The target is a DNA-directed RNA polymerase subunit from Mesangiospermae.

Target sequence: MEGLKVSDANLVVYVHPSKSNKVPQAVLRELSSLLFRFNESFDGVVLAYDVQIQDKIAKILPGFHPYFGVKLKAKLLLFAPKPNMLLEGKVVKLTERSIHVIVLGFSSAIITVEDIREDFNHKIKHGDELFASRSQKRHVIKVGTMIRFLVKSFDEERLHISGSLLPANTGSIRWLARHSEDFSVSDRSTRKRSESEGELVGGETYSLNNDHQIKKSKKHRIRE

Starting minibinder sequence: MDKEFYKLLKELRRLLAEYLVSVENGSPKTEELKQKVEDTFYELEKYEDYEKILKGEGIPDLN

Predicted starting complex, target first:
Amino acid sequence: MEGLKVSDANLVVYVHPSKSNKVPQAVLRELSSLLFRFNESFDGVVLAYDVQIQDKIAKILPGFHPYFGVKLKAKLLLFAPKPNMLLEGKVVKLTERSIHVIVLGFSSAIITVEDIREDFNHKIKHGDELFASRSQKRHVIKVGTMIRFLVKSFDEERLHISGSLLPANTGSIRWLARHSEDFSVSDRSTRKRSESEGELVGGETYSLNNDHQIKKSKKHRIRE
Amino acid sequence: MDKEFYKLLKELRRLLAEYLVSVENGSPKTEELKQKVEDTFYELEKYEDYEKILKGEGIPDLN
């Protein structure tokens, strides 16, 4: 799915001297406080992290308070919807004016009627609301349908996505998959490996406070 | 907290970490892991305690 990305970060977590024997726990606590929240520095919602503790350093902060800085090399799994991405989600509410979608079980998306192709008509069948295409047989969208939609915008404060079903490659995932041979779909499940070795020095450094248990090998990793 | 909810939440964290590594390595299992992550998220949304986590209330220490 588009909208998920991996970013490299160099982080520093400052540990009070009274907690110097619990550094790994402090690191985990600080990183866990970022989970499922939009972070402006990383430009995305943090879903997971993989960190390597580099070194401890002594640092004097303003006011002459010495702290142990713990350098981390981190990889972050981010949810970062951007305009023109194709996302997938489950329809949770549907009215004649809008389709409400949940993405990954936590991010909301709304598709208003002006962003729904005109060949889709709102109908009520057996008390259930749905949209059915006039021109695409058996193309139906109802509560519980998994859909693919185009991102128009992302409200970072509310974690709300504004989406569109205007493009022809949007709609019910099940319907699109049955008709994928009609559209000459390329190897969409095959992607070239990124040469992300995760040790690039040019990453940005951000300070975080958390304890983490340190092992002798720099290959020791903590994942969330 | 519901014991099944807690178990699912721990599973989600494990799958997310595996997914992160699979994306980095270009593993052929990336798509399978993505599907497992999505399935686990949709199972979690069935629990009322999940809404508390999304609002930033009571994110548990899972380690």

Nothing here is measured: every structure and every effect on binding is a computed prediction.

Problem 1. Binder Y50, in helix 3, rests against target G105 and hydrogen-bonds to its backbone. Does the swap Y50F gain or lose affinity relative to the starting design?

Solution. It gains predicted affinity and becomes the parent sequence, the best design so far, on which the next step builds. F50 only grazes target F106. The binder shifts, its L16 reaching target F36 while its E45 loses a salt bridge to target K90. Removing the hydroxyl may free the binder to settle better.

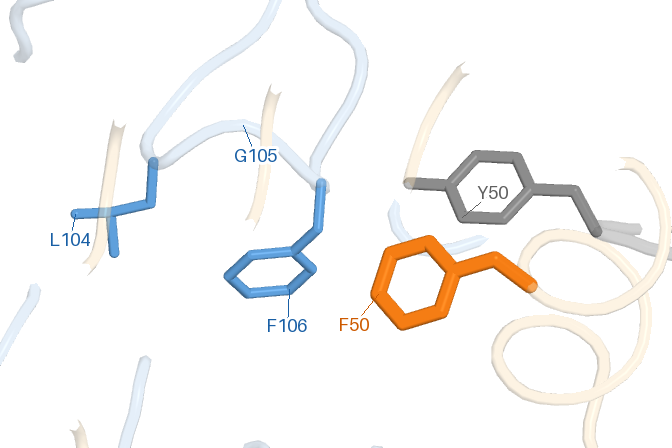
Y50F is shown with the old side chain in gray, the new one in orange, and target L104, G105 and F106 in blue. These views use one predicted model apiece and draw its polar contacts as dashes; the text goes by what most predictions agree on, which may be fewer bonds.

Problem 2. Binder L44, in helix 2, has no lasting contact with the target. Should L44M go into an affinity-maturation round?

Solution. Not in this background, where it is predicted to undermine binding severely. The variant cannot be placed reliably on the target, so no contacts explain the loss.

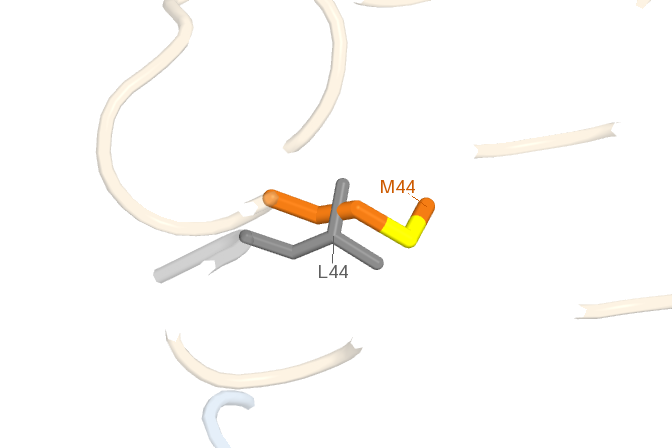
L44M is shown with no target residue near enough to draw.

Problem 3. Binder A17, in helix 1, just brushes target A48. Would A17I strengthen the grip?

Solution. No, the modelled grip weakens. I17 only skims target A48 and Y49, and the binder moves, parting its R13 from target L35 and its L16 from target F36. The branched side chain probably displaces the helix for little return.

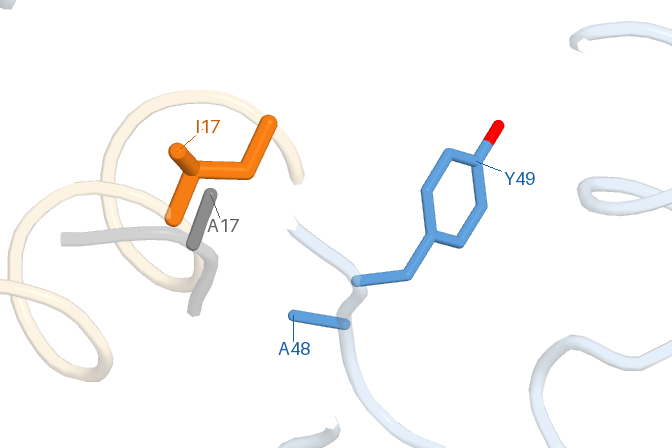
A17I is shown beside target A48 and Y49.

Problem 4. Binder L16, in helix 1, lies against target F36 and L47. Is there any binding penalty from L16G?

Solution. None; the prediction is a large bonus, and L16G joins the parent sequence. G16 hardly reaches target A48, but the binder resettles, trading some contacts for others: its L9 meets target F36, its R13 target Y49, and its L20 target L76. Glycine usually destabilizes a helix, yet here losing the side chain may let the neighbours fit more closely.

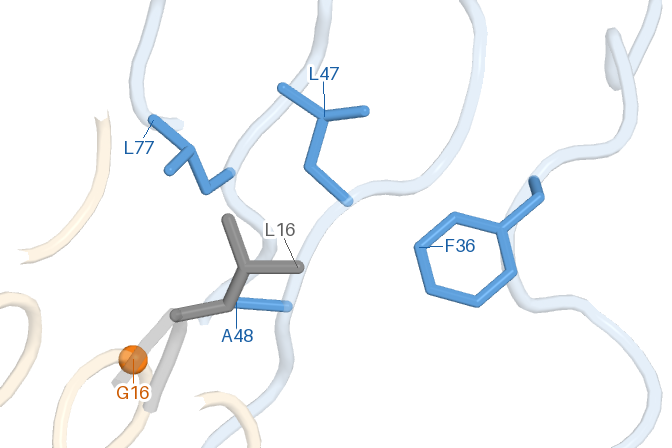
L16G is shown with target F36, L47, A48 and L77.

Problem 5. Binder Y42, in helix 2, nestles among target K90, I102, V103, L104, G105 and M146, and hydrogen-bonds to the L104 backbone. Does Y42E gain or lose affinity?

Solution. It loses a great deal of predicted affinity. E42 holds no stable contact, and binder E45 leaves target I102. A smaller, charged side chain presumably cannot replace a ring on this mostly nonpolar patch.

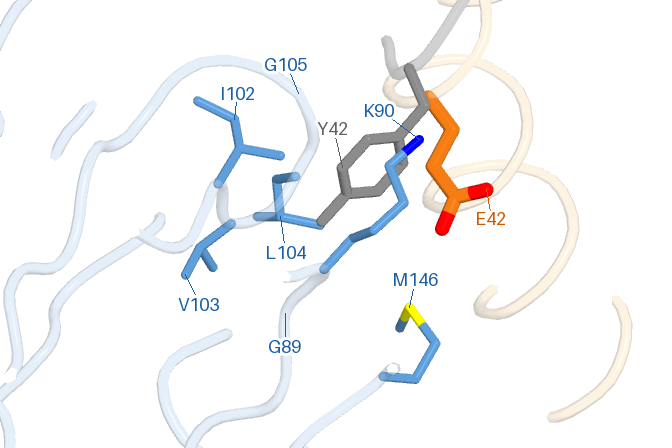
Y42E is shown with target residues including K90, I102, L104 and M146.

Problem 6. Binder G16, in helix 1, grazes target A48. In helix 2, E38 touches target L4 and L104, and F41 covers target F36, L47, L104 and F106. Should G16I+E38F+F41L go into maturation?

Solution. No; it is expected to damage binding badly, and no dependable bound arrangement emerges. Renewed bulk at position 16 may undo the benefit of glycine, but this step cannot separate the swaps.

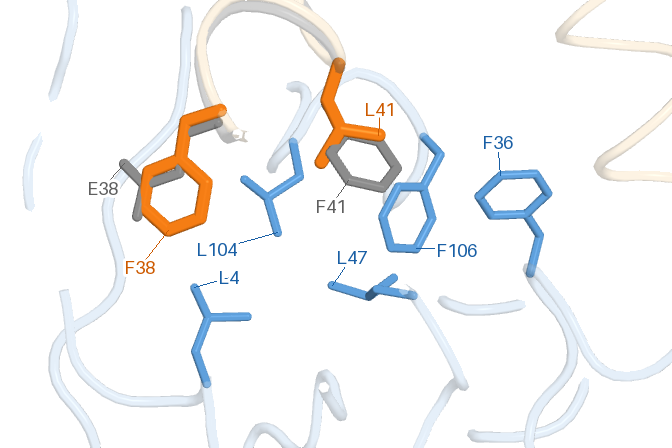
F41L and E38F are laid onto the earlier design's pose, beside target L4, F36, L47, L104 and F106.

Problem 7. Binder L62, in the terminal loop, lightly touches target S32 and L35. Would L62E tighten the hold?

Solution. No, the predicted hold is far weaker. E62 finds no lasting partner, and binder R13 loses its hydrogen bond to target Y49. The faint contacts of L62 do not explain so large an effect.

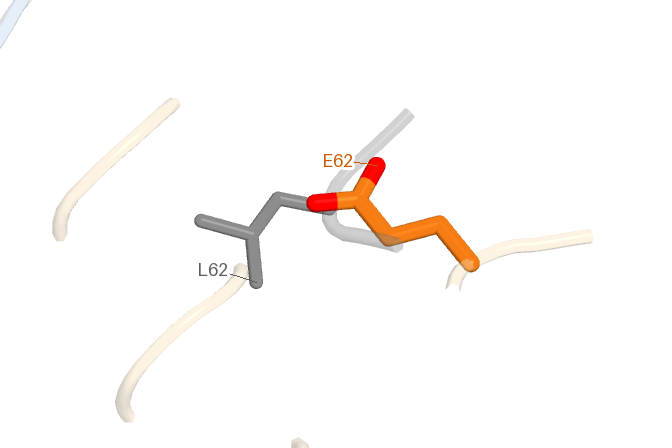
L62E is shown with the old binder laid onto the new pose and no target residue within drawing range.

Problem 8. Binder F41, in helix 2, sits against target F36, L47, L104 and F106. Does F41L alone carry a binding penalty?

Solution. None is predicted, and no bonus either, so the parent sequence keeps F41. L41 retains target F36 and L104 but gives up L47 and F106, while binder N63 picks up target Q25. A smaller hydrophobic side chain seems sufficient.

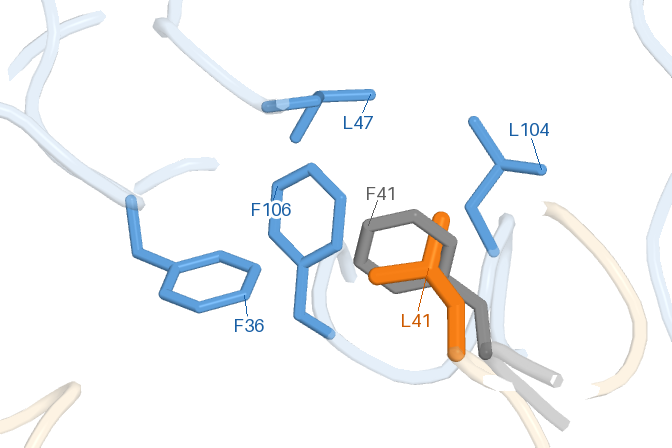
F41L is shown with target F36, L47, L104 and F106.

Problem 9. Along binder helix 2, Q35 has no regular partner, E38 touches target L4 and L104, and F41 fills the patch around target F36. Does Q35R+E38Q+F41E raise or lower affinity?

Solution. It lowers computed affinity sharply. In a shifted pose, R35 brushes target E88, while Q38 and E41 keep only target L104. Putting charge into the oily site at position 41 is a likely cause, though it is not tested alone.

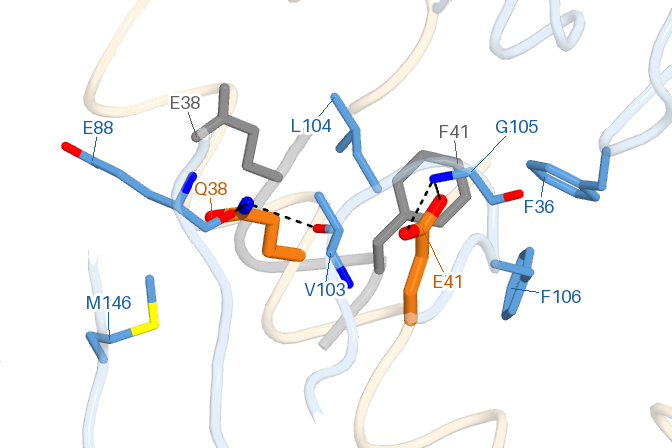
F41E and E38Q are shown with target residues including F36, E88, L104 and F106.

Problem 10. Binder L9, in helix 1, touches target F36; I53, in helix 3, hydrogen-bonds through its backbone to target R37; and loop residue I59 leans on target S32, L35 and F36. Does L9D+I53F+I59V belong in a maturation round?

Solution. No; it is predicted to undermine binding heavily. None of the new residues stays in contact, and binder R13 leaves target Y49. Lost hydrophobic cover around target F36 may be responsible, but no single swap can be blamed.

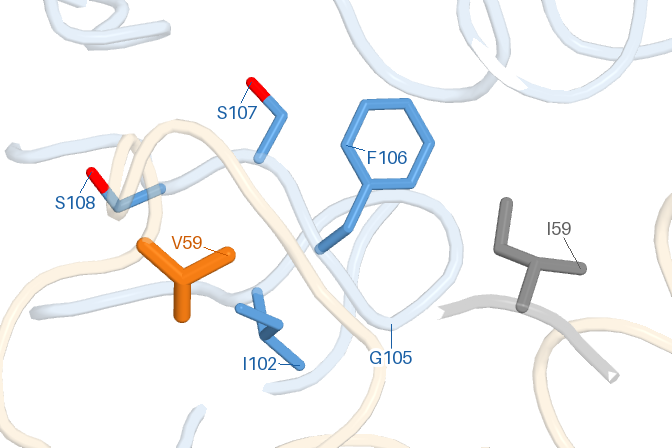
I59V is shown with the old binder laid onto the new pose, alongside target I102, G105, F106, S107 and S108.

Problem 11. In binder helix 2, E38 meets target L4 and L104, F41 meets target F36, L47, L104 and F106, and L44 has no settled contact. Would E38I+F41L+L44M strengthen the grip?

Solution. Yes, modelled binding strengthens, and all three swaps enter the parent sequence. I38 lies against target L4 and L104, L41 against F36 and L104, and M44 reaches F36. Isoleucine plausibly suits those leucines better than glutamate does, but the credit belongs to the set. L44M fares badly in step 2, with different residues at 16, 38 and 41, so its effect appears to depend on context.

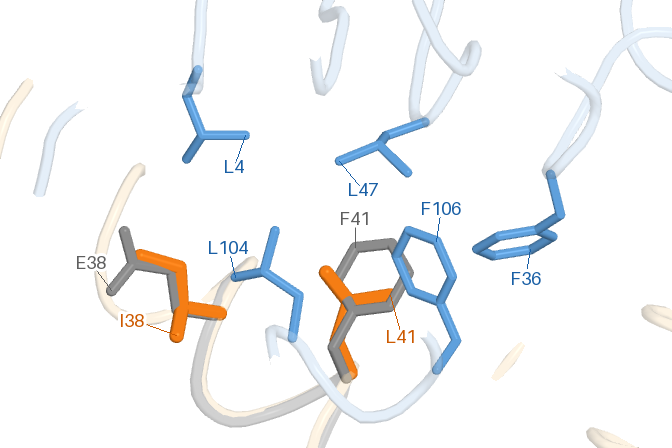
F41L and E38I are shown with target L4, F36, L47, L104 and F106.

Problem 12. In binder helix 2, V37 grazes target L77, while E45 forms a salt bridge with target K90 and touches I102 and G105. Binder loop residue G56 brushes target R37. Is there a penalty from V37D+E45F+G56W?

Solution. Yes, a predicted penalty. F45 still touches target I102 and G105 but cannot pair with K90, and neither D37 nor W56 engages the target. The missing salt bridge may contribute, as may a new charge near target L77.

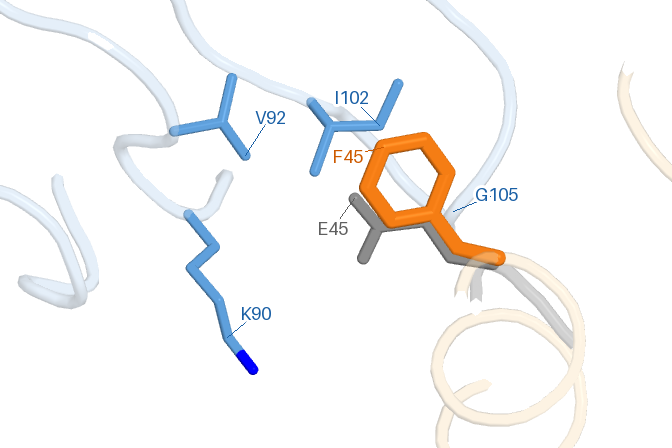
E45F is shown with target K90, V92, I102 and G105.

Problem 13. Binder L20, in helix 1, sits on target strand residues V6, A48, Y49, D50, K75, L76 and L77. Does L20G gain or lose affinity?

Solution. Predicted affinity falls steeply. G20 merely skims target V6, and a new salt bridge from binder E24 to target K75 does not compensate. Unlike L16, this leucine seems to fill space that needs filling.

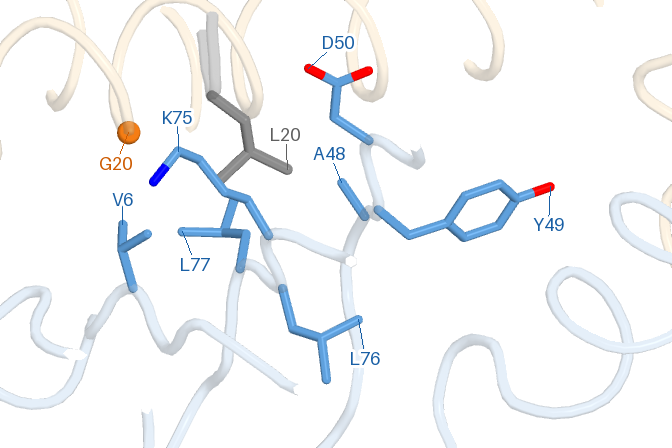
L20G is shown with target V6, A48, Y49, D50, K75, L76 and L77.

Problem 14. Binder Y42, in helix 2, now rests on target I102, L104 and G105, hydrogen-bonding to the backbones of I102 and L104. Should Y42W go into maturation?

Solution. It is optional; predicted binding is about the same, and the parent sequence keeps Y42. W42 loses those hydrogen bonds but adds contact with target K90 and V103. The broader ring may repay what the hydroxyl supplied.

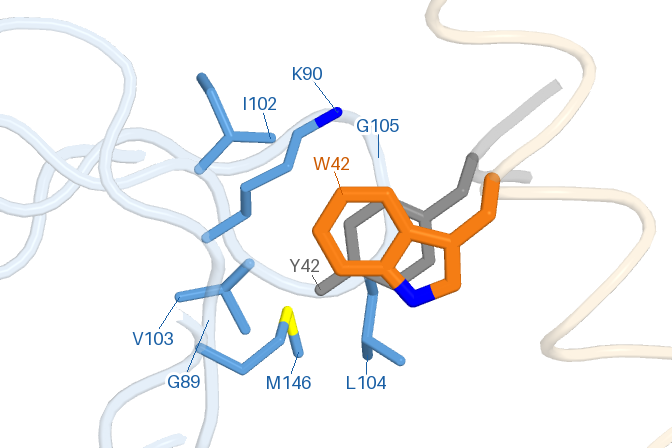
Y42W is shown with target residues including K90, I102, V103, L104 and G105.

Problem 15. In binder helix 1, L20 occupies its site around target Y49 and L77, and E24 touches target K75 near the like-charged D50. In helix 3, F50 lies against target F36 and F106. Would L20M+E24M+F50W improve the grip?

Solution. No, the computed grip weakens. M20 loses target A48 and D50, M24 keeps target K75 without the repulsion, and W50 adds a hydrogen bond to the target G105 backbone. Elsewhere, binder R13 loses its bond to the target Y49 backbone. A poorer fit along helix 1 may outweigh the gains, though the swaps are not separated.

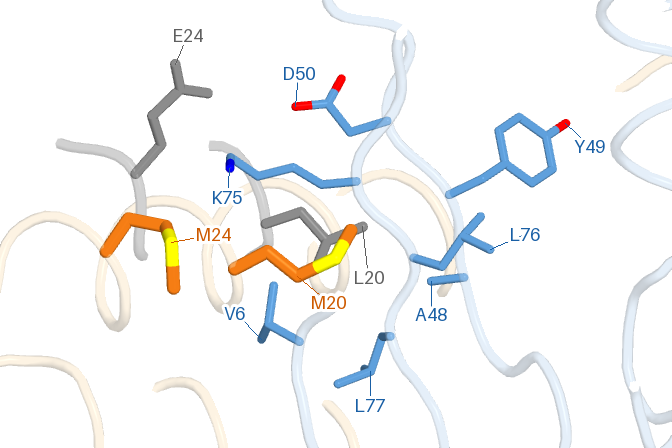
L20M and E24M are shown with target residues including V6, Y49, D50, K75 and L77.

The best design overall carries L16G+E38I+F41L+L44M+Y50F. It is predicted to bind far better than the start, with a confidently modelled interface.

Final sequence: MDKEFYKLLKELRRLGAEYLVSVENGSPKTEELKQKVIDTLYEMEKYEDFEKILKGEGIPDLN

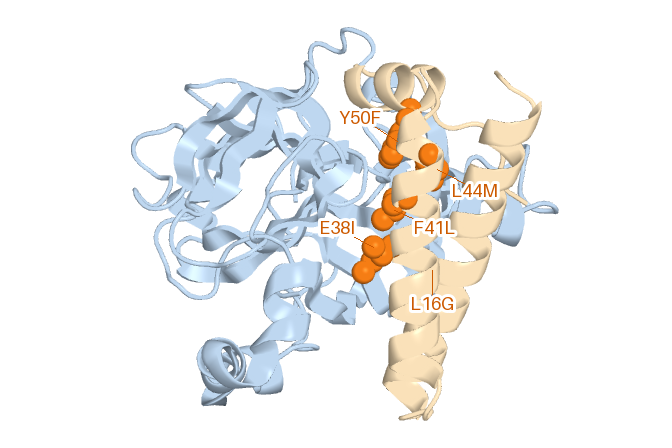
The final complex is shown with the target in pale blue, the binder in pale orange, and side chains that differ from the start as orange spheres.

Against this target, the predictions favor hydrophobic anchors at binder positions 20 and 42: leucine on the strands around target Y49 and L77, and an aromatic ring, tyrosine or tryptophan, beside target I102 and L104. Binder position 41 accepts phenylalanine or leucine against target F36 and L104, while I38 and M44 are supported only in combination with L41. Helix 1 does best with small residues at 16 and 17, and position 50 prefers phenylalanine to tyrosine near target F106. Binder E45, which pairs with target K90, is probably worth keeping.

The predictions disfavor removing the side chain at binder position 20, adding bulk at 17, and placing glutamate at 42 or 62. Combined swaps also warn, less directly, against negative charge at 9, 37 and 41 and against uncovering target F36. An extra hydrogen bond or salt bridge is no assurance of better predicted binding when the surrounding fit suffers.